# A minibinder against a Flavobacteriales CAP domain

The target is a CAP domain-containing protein from Flavobacteriales, possibly just one domain of it.

Target sequence: MSVKNLLWTLSVVFSLAITSCSSEDSVSEKTEISLKTYQYTNTELDLMDRINQYRAGKGLPNLQQIEHVSYKAYEHNLFMIENNQVSHQNFENRSNHLRQALPASRVGENIAYNFQSNNGVLNAWLASEGHAKNIEGDFTHFGISISTDSNGKKYYTNIFIKK

Starting minibinder, 64 residues: MLEELIKEYGVNILELDEENNLIIAYMFVELDDDDDDDDEENVLVVYYDYKKDEIKDIELAKIA

Backbone model:
């Protein structure tokens, strides 16, 4: 009988993440992709839970959270805030990054601006055929970021992936 | 009044916020100066105080 010694104490190496994302920052080393952590607010957790409650009511599997997906959503929120713009601009770059980093075979994205409640955001997305298609889509994981600009206006980016 | 806005634009979604005495109406609207953006849709959000019978606020929201 062999006895396995399972003495692997992982030292928790915690590095403070740099929070400055407003400037052009080359995050990629060419072949190596570092996955980012993300700290969720209760509002972000609530919206992700509402999406999964909707999916469960349709008989669809729950989507699992990936912090790095929410980090990419956050980067796009900051871009939209900085440029005073609501768009999918640079989606191809976000999609290509996620396809390499996680990896992912499919990527979808829903955006919302200037809503006051998660219920309003979700209902508006569900009333739109293209956005509802993402929420009901054949994905496995997702991430959400909700960011507020200096005028109190909220930007929502929800990214869906199939791993 | 809320009924007139509903009649003009149609209402896609109604929500009740009992805590604030609000009916919240969401109306997809077409803005003339929109670019031909892919999935961009404009949403008029009307906050109606049903206790006071008045529109408390109107906001323009967007989905993309």
């Amino acid at each position: 009988m062999s006895v396995k010694n399972l003495l692997w104490t992982l030292s928790v190496v915690f590095s403070l993440a740099i929070t400055s994302c407003s400037s052009e920052d080359s995050v990629s080393e060419k072949t190596e992709i570092s996955l980012k952590t993300y700290q969720y607010t209760n509002t972000e957790l609530d919206l992700m839970d509402r999406i999964n409650q909707y999916r469960a009511g349709k008989g669809l599997p729950n989507l699992q959270q990936i912090e790095h997906v929410s980090y990419k959503a956050y980067e796009h929120n900051l871009f939209m805030i900085e440029n005073n713009q609501v768009s999918h601009q640079n989606f191809e770059n976000r999609s290509n990054h996620l396809r390499q980093a996680l990896p992912a075979s499919r990527v979808g994205e829903n955006i919302a601006y200037n809503f006051q409640s998660n219920n309003g955001v979700l209902n508006a997305w569900l009333a739109s055929e293209g956005h509802a298609k993402n929420i009901e889509g054949d994905f496995t994981h997702f991430g959400i970021s909700i960011s507020t600009d200096s005028n109190g206006k909220k930007y929502y980016t929800n990214i869906f992936i199939k791993k | 009044m809320l009924e007139e806005l509903i009649k003009e634009y149609g209402v896609n979604i109604l929500e009740l916020d009992e805590e604030n005495n609000l009916i919240i109406a969401y109306m997809f609207v077409e803005l003339d100066d929109d670019d031909d953006d892919d999935d961009e849709e404009n949403v008029l959000v009307v906050y109606y105080d049903y206790k006071k019978d008045e529109i408390k606020d109107i906001e323009l929201a967007k989905i993309a």

The target site comprises a strand from Glu109 to Tyr113, a loop from Asn114 to Ser117 and a helical stretch from Asn119 to Ala127, together with Val86, His88, Ser128, His131 and Lys153. The binder faces it with four strands. All residues numbered above 64 here belong to the target, and all mutations are in the binder. Every structure and binding outcome below is computed, not measured.

## Around target Ser128 and Val86

The first candidate, Glu40Ala with Glu41Met, is predicted to bind better than the starting design. Binder position 41, on strand 3, trades a hydrogen bond to target Ser128 for packing against it, while loop position 40 only grazes Val86 either way. Shedding two charges near the interface may help, but neither mutation is tested alone. Both carry forward into the current lead.

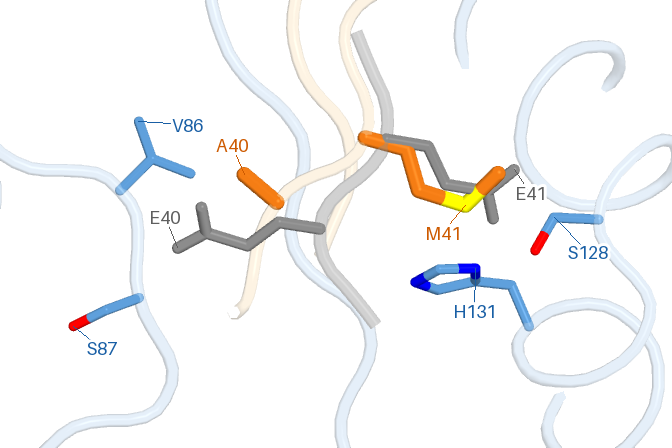
Glu41Met and Glu40Ala, with old side chains in gray, new ones in orange, and target Val86, Ser87, Ser128 and His131 in blue. These views use one predicted model apiece and draw its polar contacts as dashes; the discussion ignores those that don't recur across predictions.

As modelled, Lys62Tyr in the binder weakens binding relative to the current lead. Both residues rest against target Val86 and Tyr113 and pair with the Tyr113 backbone, but binder Ala64 loses its packing on Ile111. The ring may unsettle the end of strand 4, and Lys62 stays.

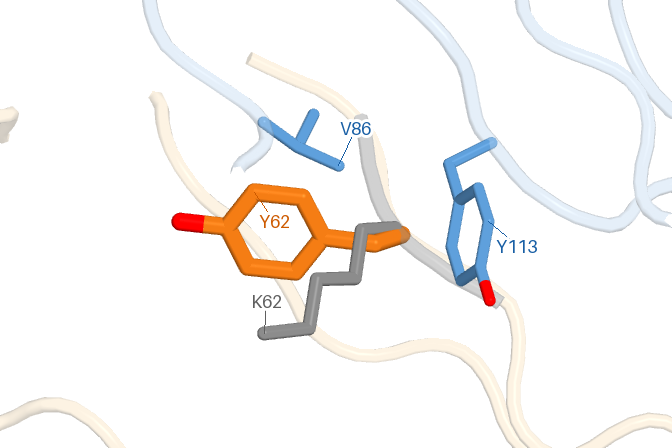
Lys62Tyr beside target Val86 and Tyr113.

In predicted binding, Phe28Tyr with Met41Ile makes the binder inferior to the current lead. On strand 2, Tyr28 keeps contact with target Ala127 but replaces packing on Ala124 with a hydrogen bond to its backbone. The shorter, branched Ile41 hardly reaches Ser128, and binder Glu15 stops packing against Asn119. The lost packing plausibly outweighs the new bond.

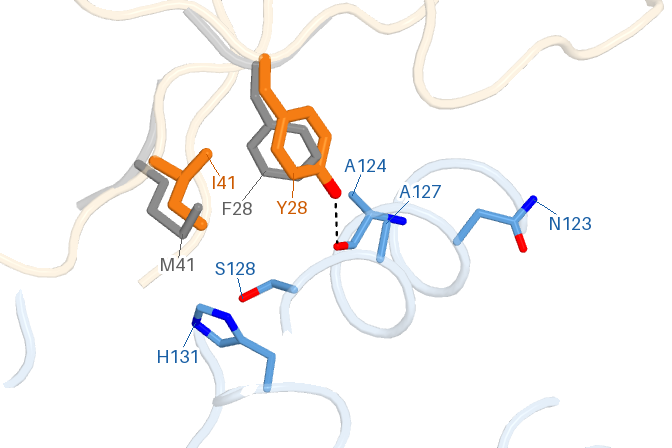
Phe28Tyr and Met41Ile near target Ala124, Ala127, Ser128 and His131.

Expected binding after Asp39Ser: about unchanged. This binder loop position only brushes target His88 with either side chain, so there seems little to gain or lose. The current lead stands.

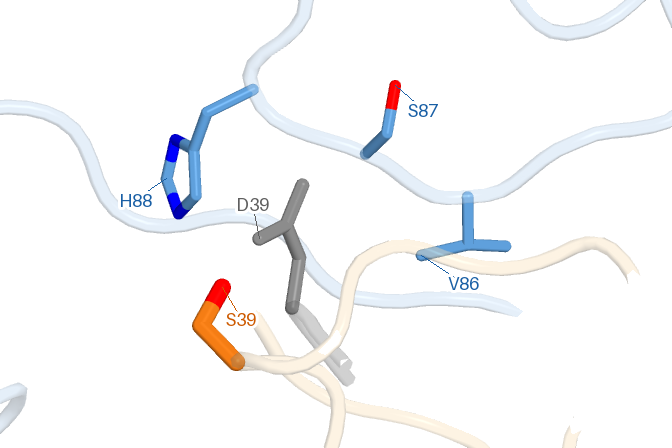
Asp39Ser near target Val86, Ser87 and His88.

## The target helix and the binder's strands

The candidate with Ile13Phe and Glu59Gln is predicted to be better able to bind the target. On strand 1, Phe13 keeps contact with target Asn123 and Ala124 and exchanges Ala127 for Gly120, whose lack of a side chain can let a ring lie close. On strand 4, Gln59 retains the hydrogen bond to Asn114, and the salt bridge to Lys153 becomes a hydrogen bond. Binder Glu15 gains a bond to Ser117 and loses one to Asn119, while Met41 slips off Ser128. Both mutations are kept, their separate contributions unknown.

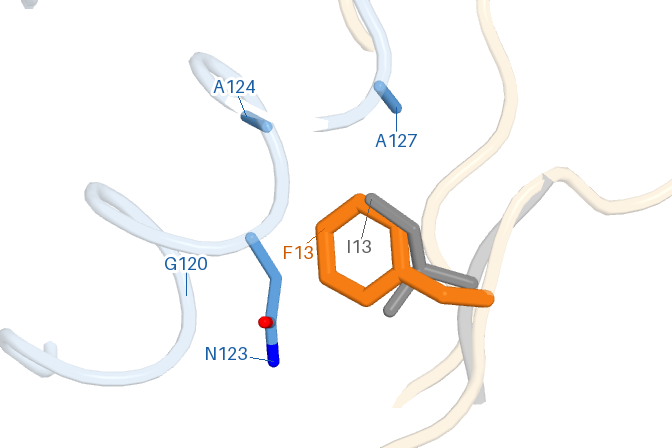
Ile13Phe against target Gly120, Asn123, Ala124 and Ala127.

By prediction, Ala25Leu in the binder strengthens binding, and it joins the current lead. This strand 2 position has no lasting contact with the target before or after, though binder Met41 settles back onto Ser128. Leucine may firm up the binder's own fold, but its contacts offer no direct explanation.

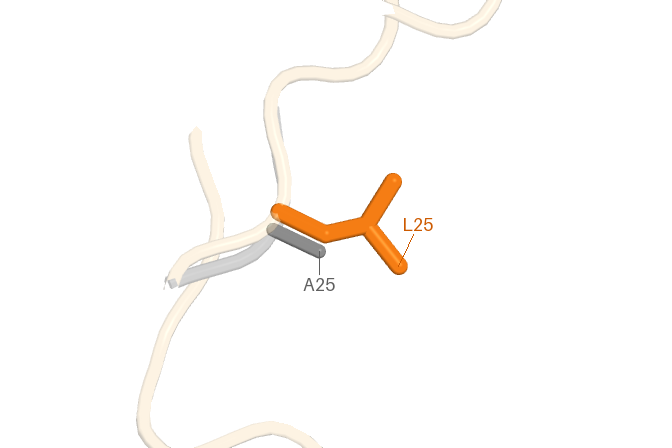
Ala25Leu, with no target residue close enough to draw.

For modelled binding, Gln59Met with Ala64Leu puts the binder on par with the current lead. Met59 gives up the hydrogen bonds to target Asn114 and Lys153 and leans on Gln116. The terminal Leu64 preserves its backbone bonds and adds packing on Val86, Ser87 and His88, while binder Lys62 loses Val86. Gains and losses may cancel, and neither mutation is kept.

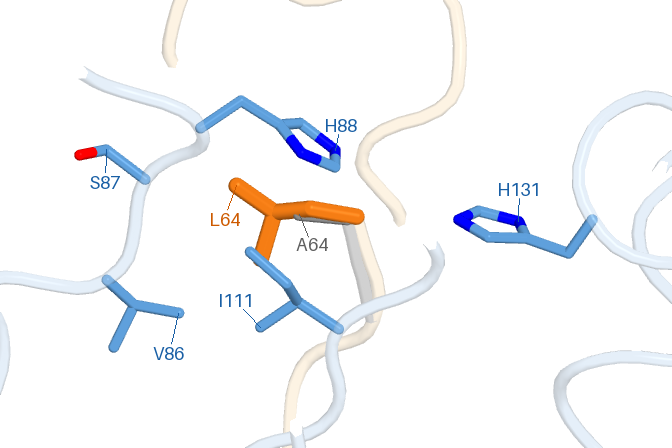
Ala64Leu among target Val86, Ser87, His88, Ile111 and His131.

Computed binding after Ile63Val: essentially the same. Binder Ile63 sits in a largely hydrophobic patch formed by target Ala112, Phe115, Ala124, Trp125 and His131. Valine, one carbon smaller, reaches all but Ala112, which appears to suffice. The current lead retains Ile63.

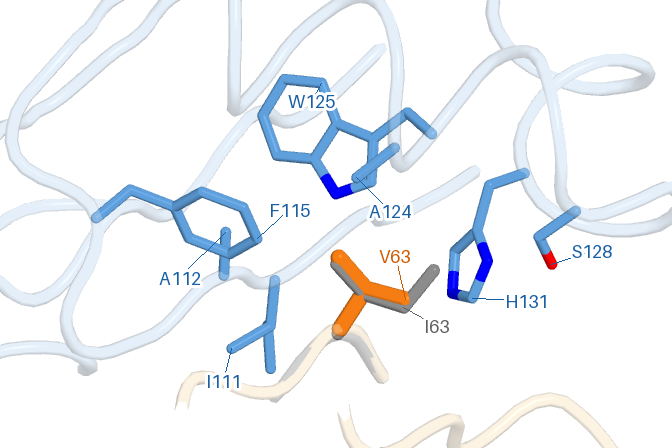
Ile63Val among target Ala112, Phe115, Ala124, Trp125 and His131.

Phe13Lys with Phe28His is expected to leave the binder less able to bind. Lys13 holds only target Asn123, and His28 moves from Ala124 toward Ser128 while keeping Ala127. The binder shifts: its Tyr26 leaves Phe115 as Val45 arrives there, Glu15 swaps Ser117 for Asn123, and Met41 loses Ser128. Polar side chains probably cover the helix's small Gly120 and Ala124 poorly, and both phenylalanines stay.

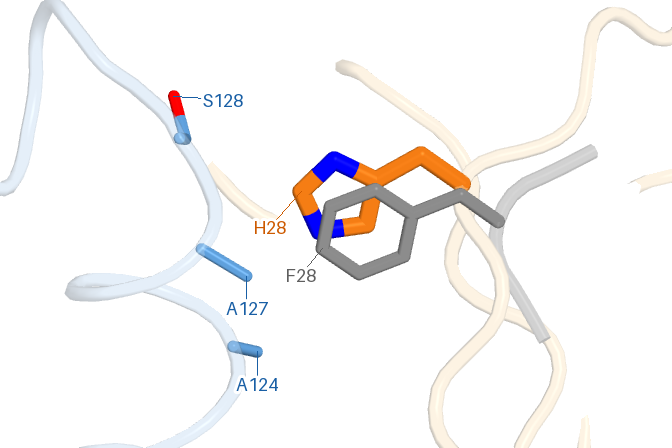
Phe28His beside target Ala124, Ala127 and Ser128.

As computed, Met41Glu with Ile63Leu leaves binding about as it is. Although the binder repositions, Leu63 touches the same target residues as isoleucine, and Glu41 hydrogen-bonds to Ser128 and His131. Methionine therefore seems dispensable at 41, at least in this pairing. The current lead is unchanged.

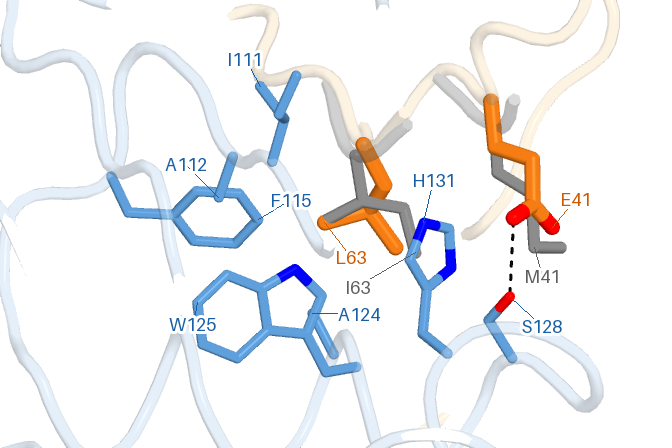
Ile63Leu and Met41Glu with target Phe115, Trp125, Ser128 and His131.

## The target's Asn114 loop and the adjoining helix

In expected binding, Tyr47Phe with Gln59Glu is level with the current lead. On strand 3, Phe47 packs against target Gln116, which tyrosine only skims. Glu59 keeps the Asn114 bond and restores the Lys153 salt bridge. The charge pair brings no evident advantage in this combination, and neither mutation carries forward.

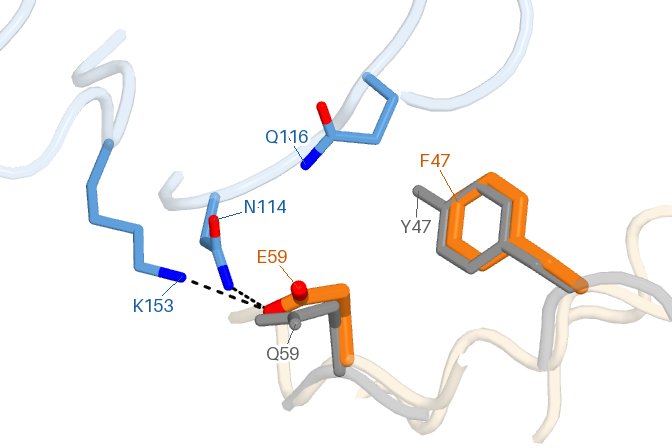
Gln59Glu and Tyr47Phe near target Asn114, Gln116 and Lys153.

Predicted binding after Glu15Thr with Ala61Ile: greatly reduced. The shorter Thr15, on strand 1, loses the hydrogen bond to target Ser117. Ile61, on strand 4, still meets Asn114 and Phe115, but the binder moves, taking Tyr26 off Phe115 and Gly120 and sliding Phe13 from Gly120 to Ala127. Bulk at 61 may pry the sheet away, though either mutation could be responsible. Both are dropped.

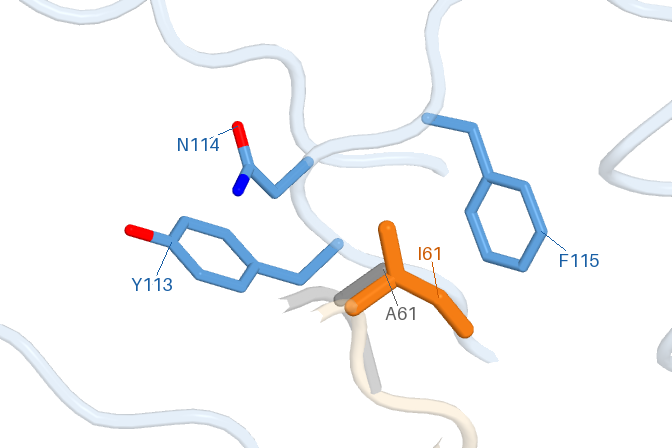
Ala61Ile against target Tyr113, Asn114 and Phe115.

The candidate with Phe13Ile and Gln59Glu is modelled as less able to bind than the current lead. With these starting residues back, position 13 contacts target Ala127 instead of Gly120, and the Lys153 salt bridge returns. Because Gln59Glu is tolerated alongside Tyr47Phe, losing the ring is the likelier cause, although no candidate isolates it.

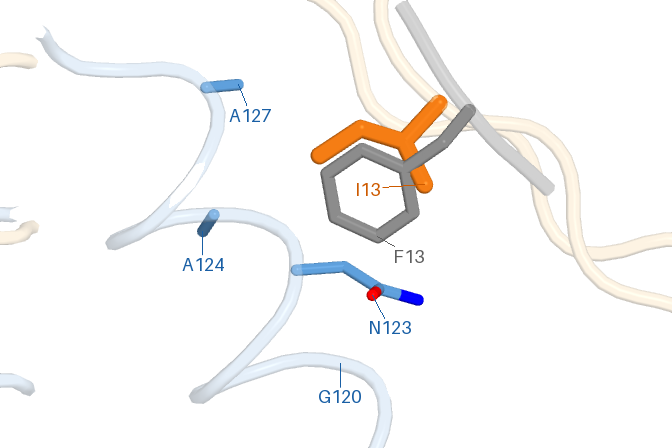
Phe13Ile beside target Gly120, Asn123, Ala124 and Ala127.

By prediction, Gln59Ala with Ala61Gln weakens binding sharply. Ala59 cannot make the side-chain hydrogen bonds to target Asn114 and Lys153. Gln61 keeps alanine's contacts and adds a bond to the Asn114 backbone, yet binder Val43 comes off Phe115 and Met41 off Ser128. Lost polar bonds and crowding at 61 may both contribute, and the current lead stands.

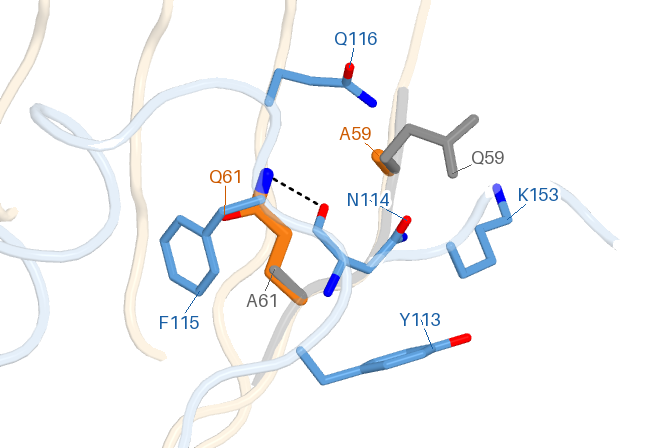
Ala61Gln and Gln59Ala with target Asn114, Phe115 and Lys153.

In computed binding, Ala61Pro leaves the binder inferior to the current lead. Proline still touches target Asn114 and Phe115, but binder Phe13 loses Gly120, Glu15 loses Ser117, and Phe28 takes over Ser128 from Met41. Proline's ring adds bulk and constrains the backbone, which may disturb how strand 4 sits.

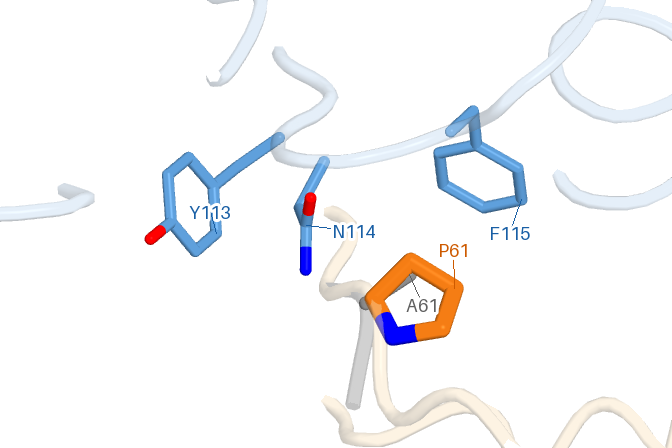
Ala61Pro beside target Tyr113, Asn114 and Phe115.

Modelled binding after Ala61Glu with Lys62Arg: far weaker. Glu61 stays on target Asn114 and Phe115, and Arg62 on Val86 and Tyr113. The losses come elsewhere, as binder Glu15, Met41 and Val43 part from Ser117, Ser128 and Phe115, respectively. This again fits crowding at 61, though arginine may share the blame. Neither mutation is kept.

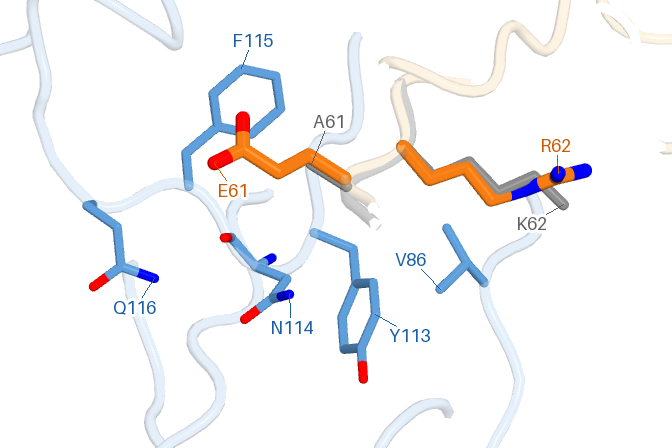
Lys62Arg and Ala61Glu near target Val86, Tyr113, Asn114 and Phe115.

## The whole interface

The best design is the lead established by Ala25Leu, which also carries Ile13Phe, Glu40Ala, Glu41Met and Glu59Gln. It is predicted to bind far better than the start, with a confidently modelled interface.

Final sequence: MLEELIKEYGVNFLELDEENNLIILYMFVELDDDDDDDDAMNVLVVYYDYKKDEIKDIQLAKIA

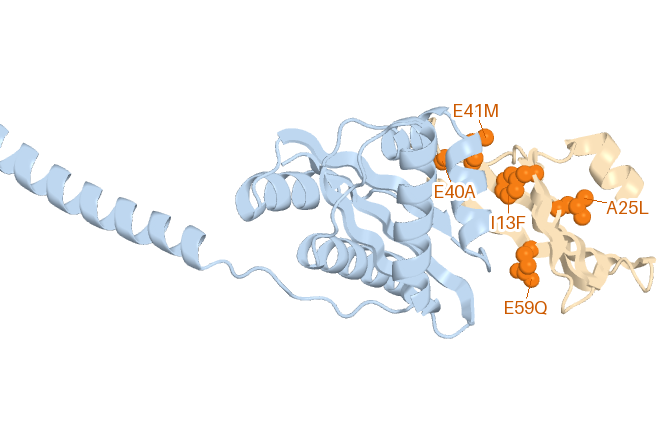
The final complex, with the target in pale blue, the binder in pale orange and side chains that differ from the start as orange spheres.

The predictions favor a binder whose last strand pairs, through the backbone of positions 62 and 64, with target Tyr113 and Ile111. Between them, position 63 sets an aliphatic side chain against Phe115 and Trp125, with isoleucine, valine and apparently leucine all serving. Alanine is favored at 61, and lysine over tyrosine at 62.

Over the target helix, the favored designs have phenylalanines at 13 and 28, while binder Tyr26 and Val43 cover Phe115. Around these, Glu15 and Gln59 supply hydrogen bonds, although 59 seems to tolerate glutamate or methionine. Position 41 appears to suit a side chain that reaches Ser128, and Leu25 seems to help indirectly.

The predictions argue against proline at 61. Less certainly, because the evidence comes from paired mutations, they also disfavor bulky residues there and polar replacements for the phenylalanines at 13 and 28.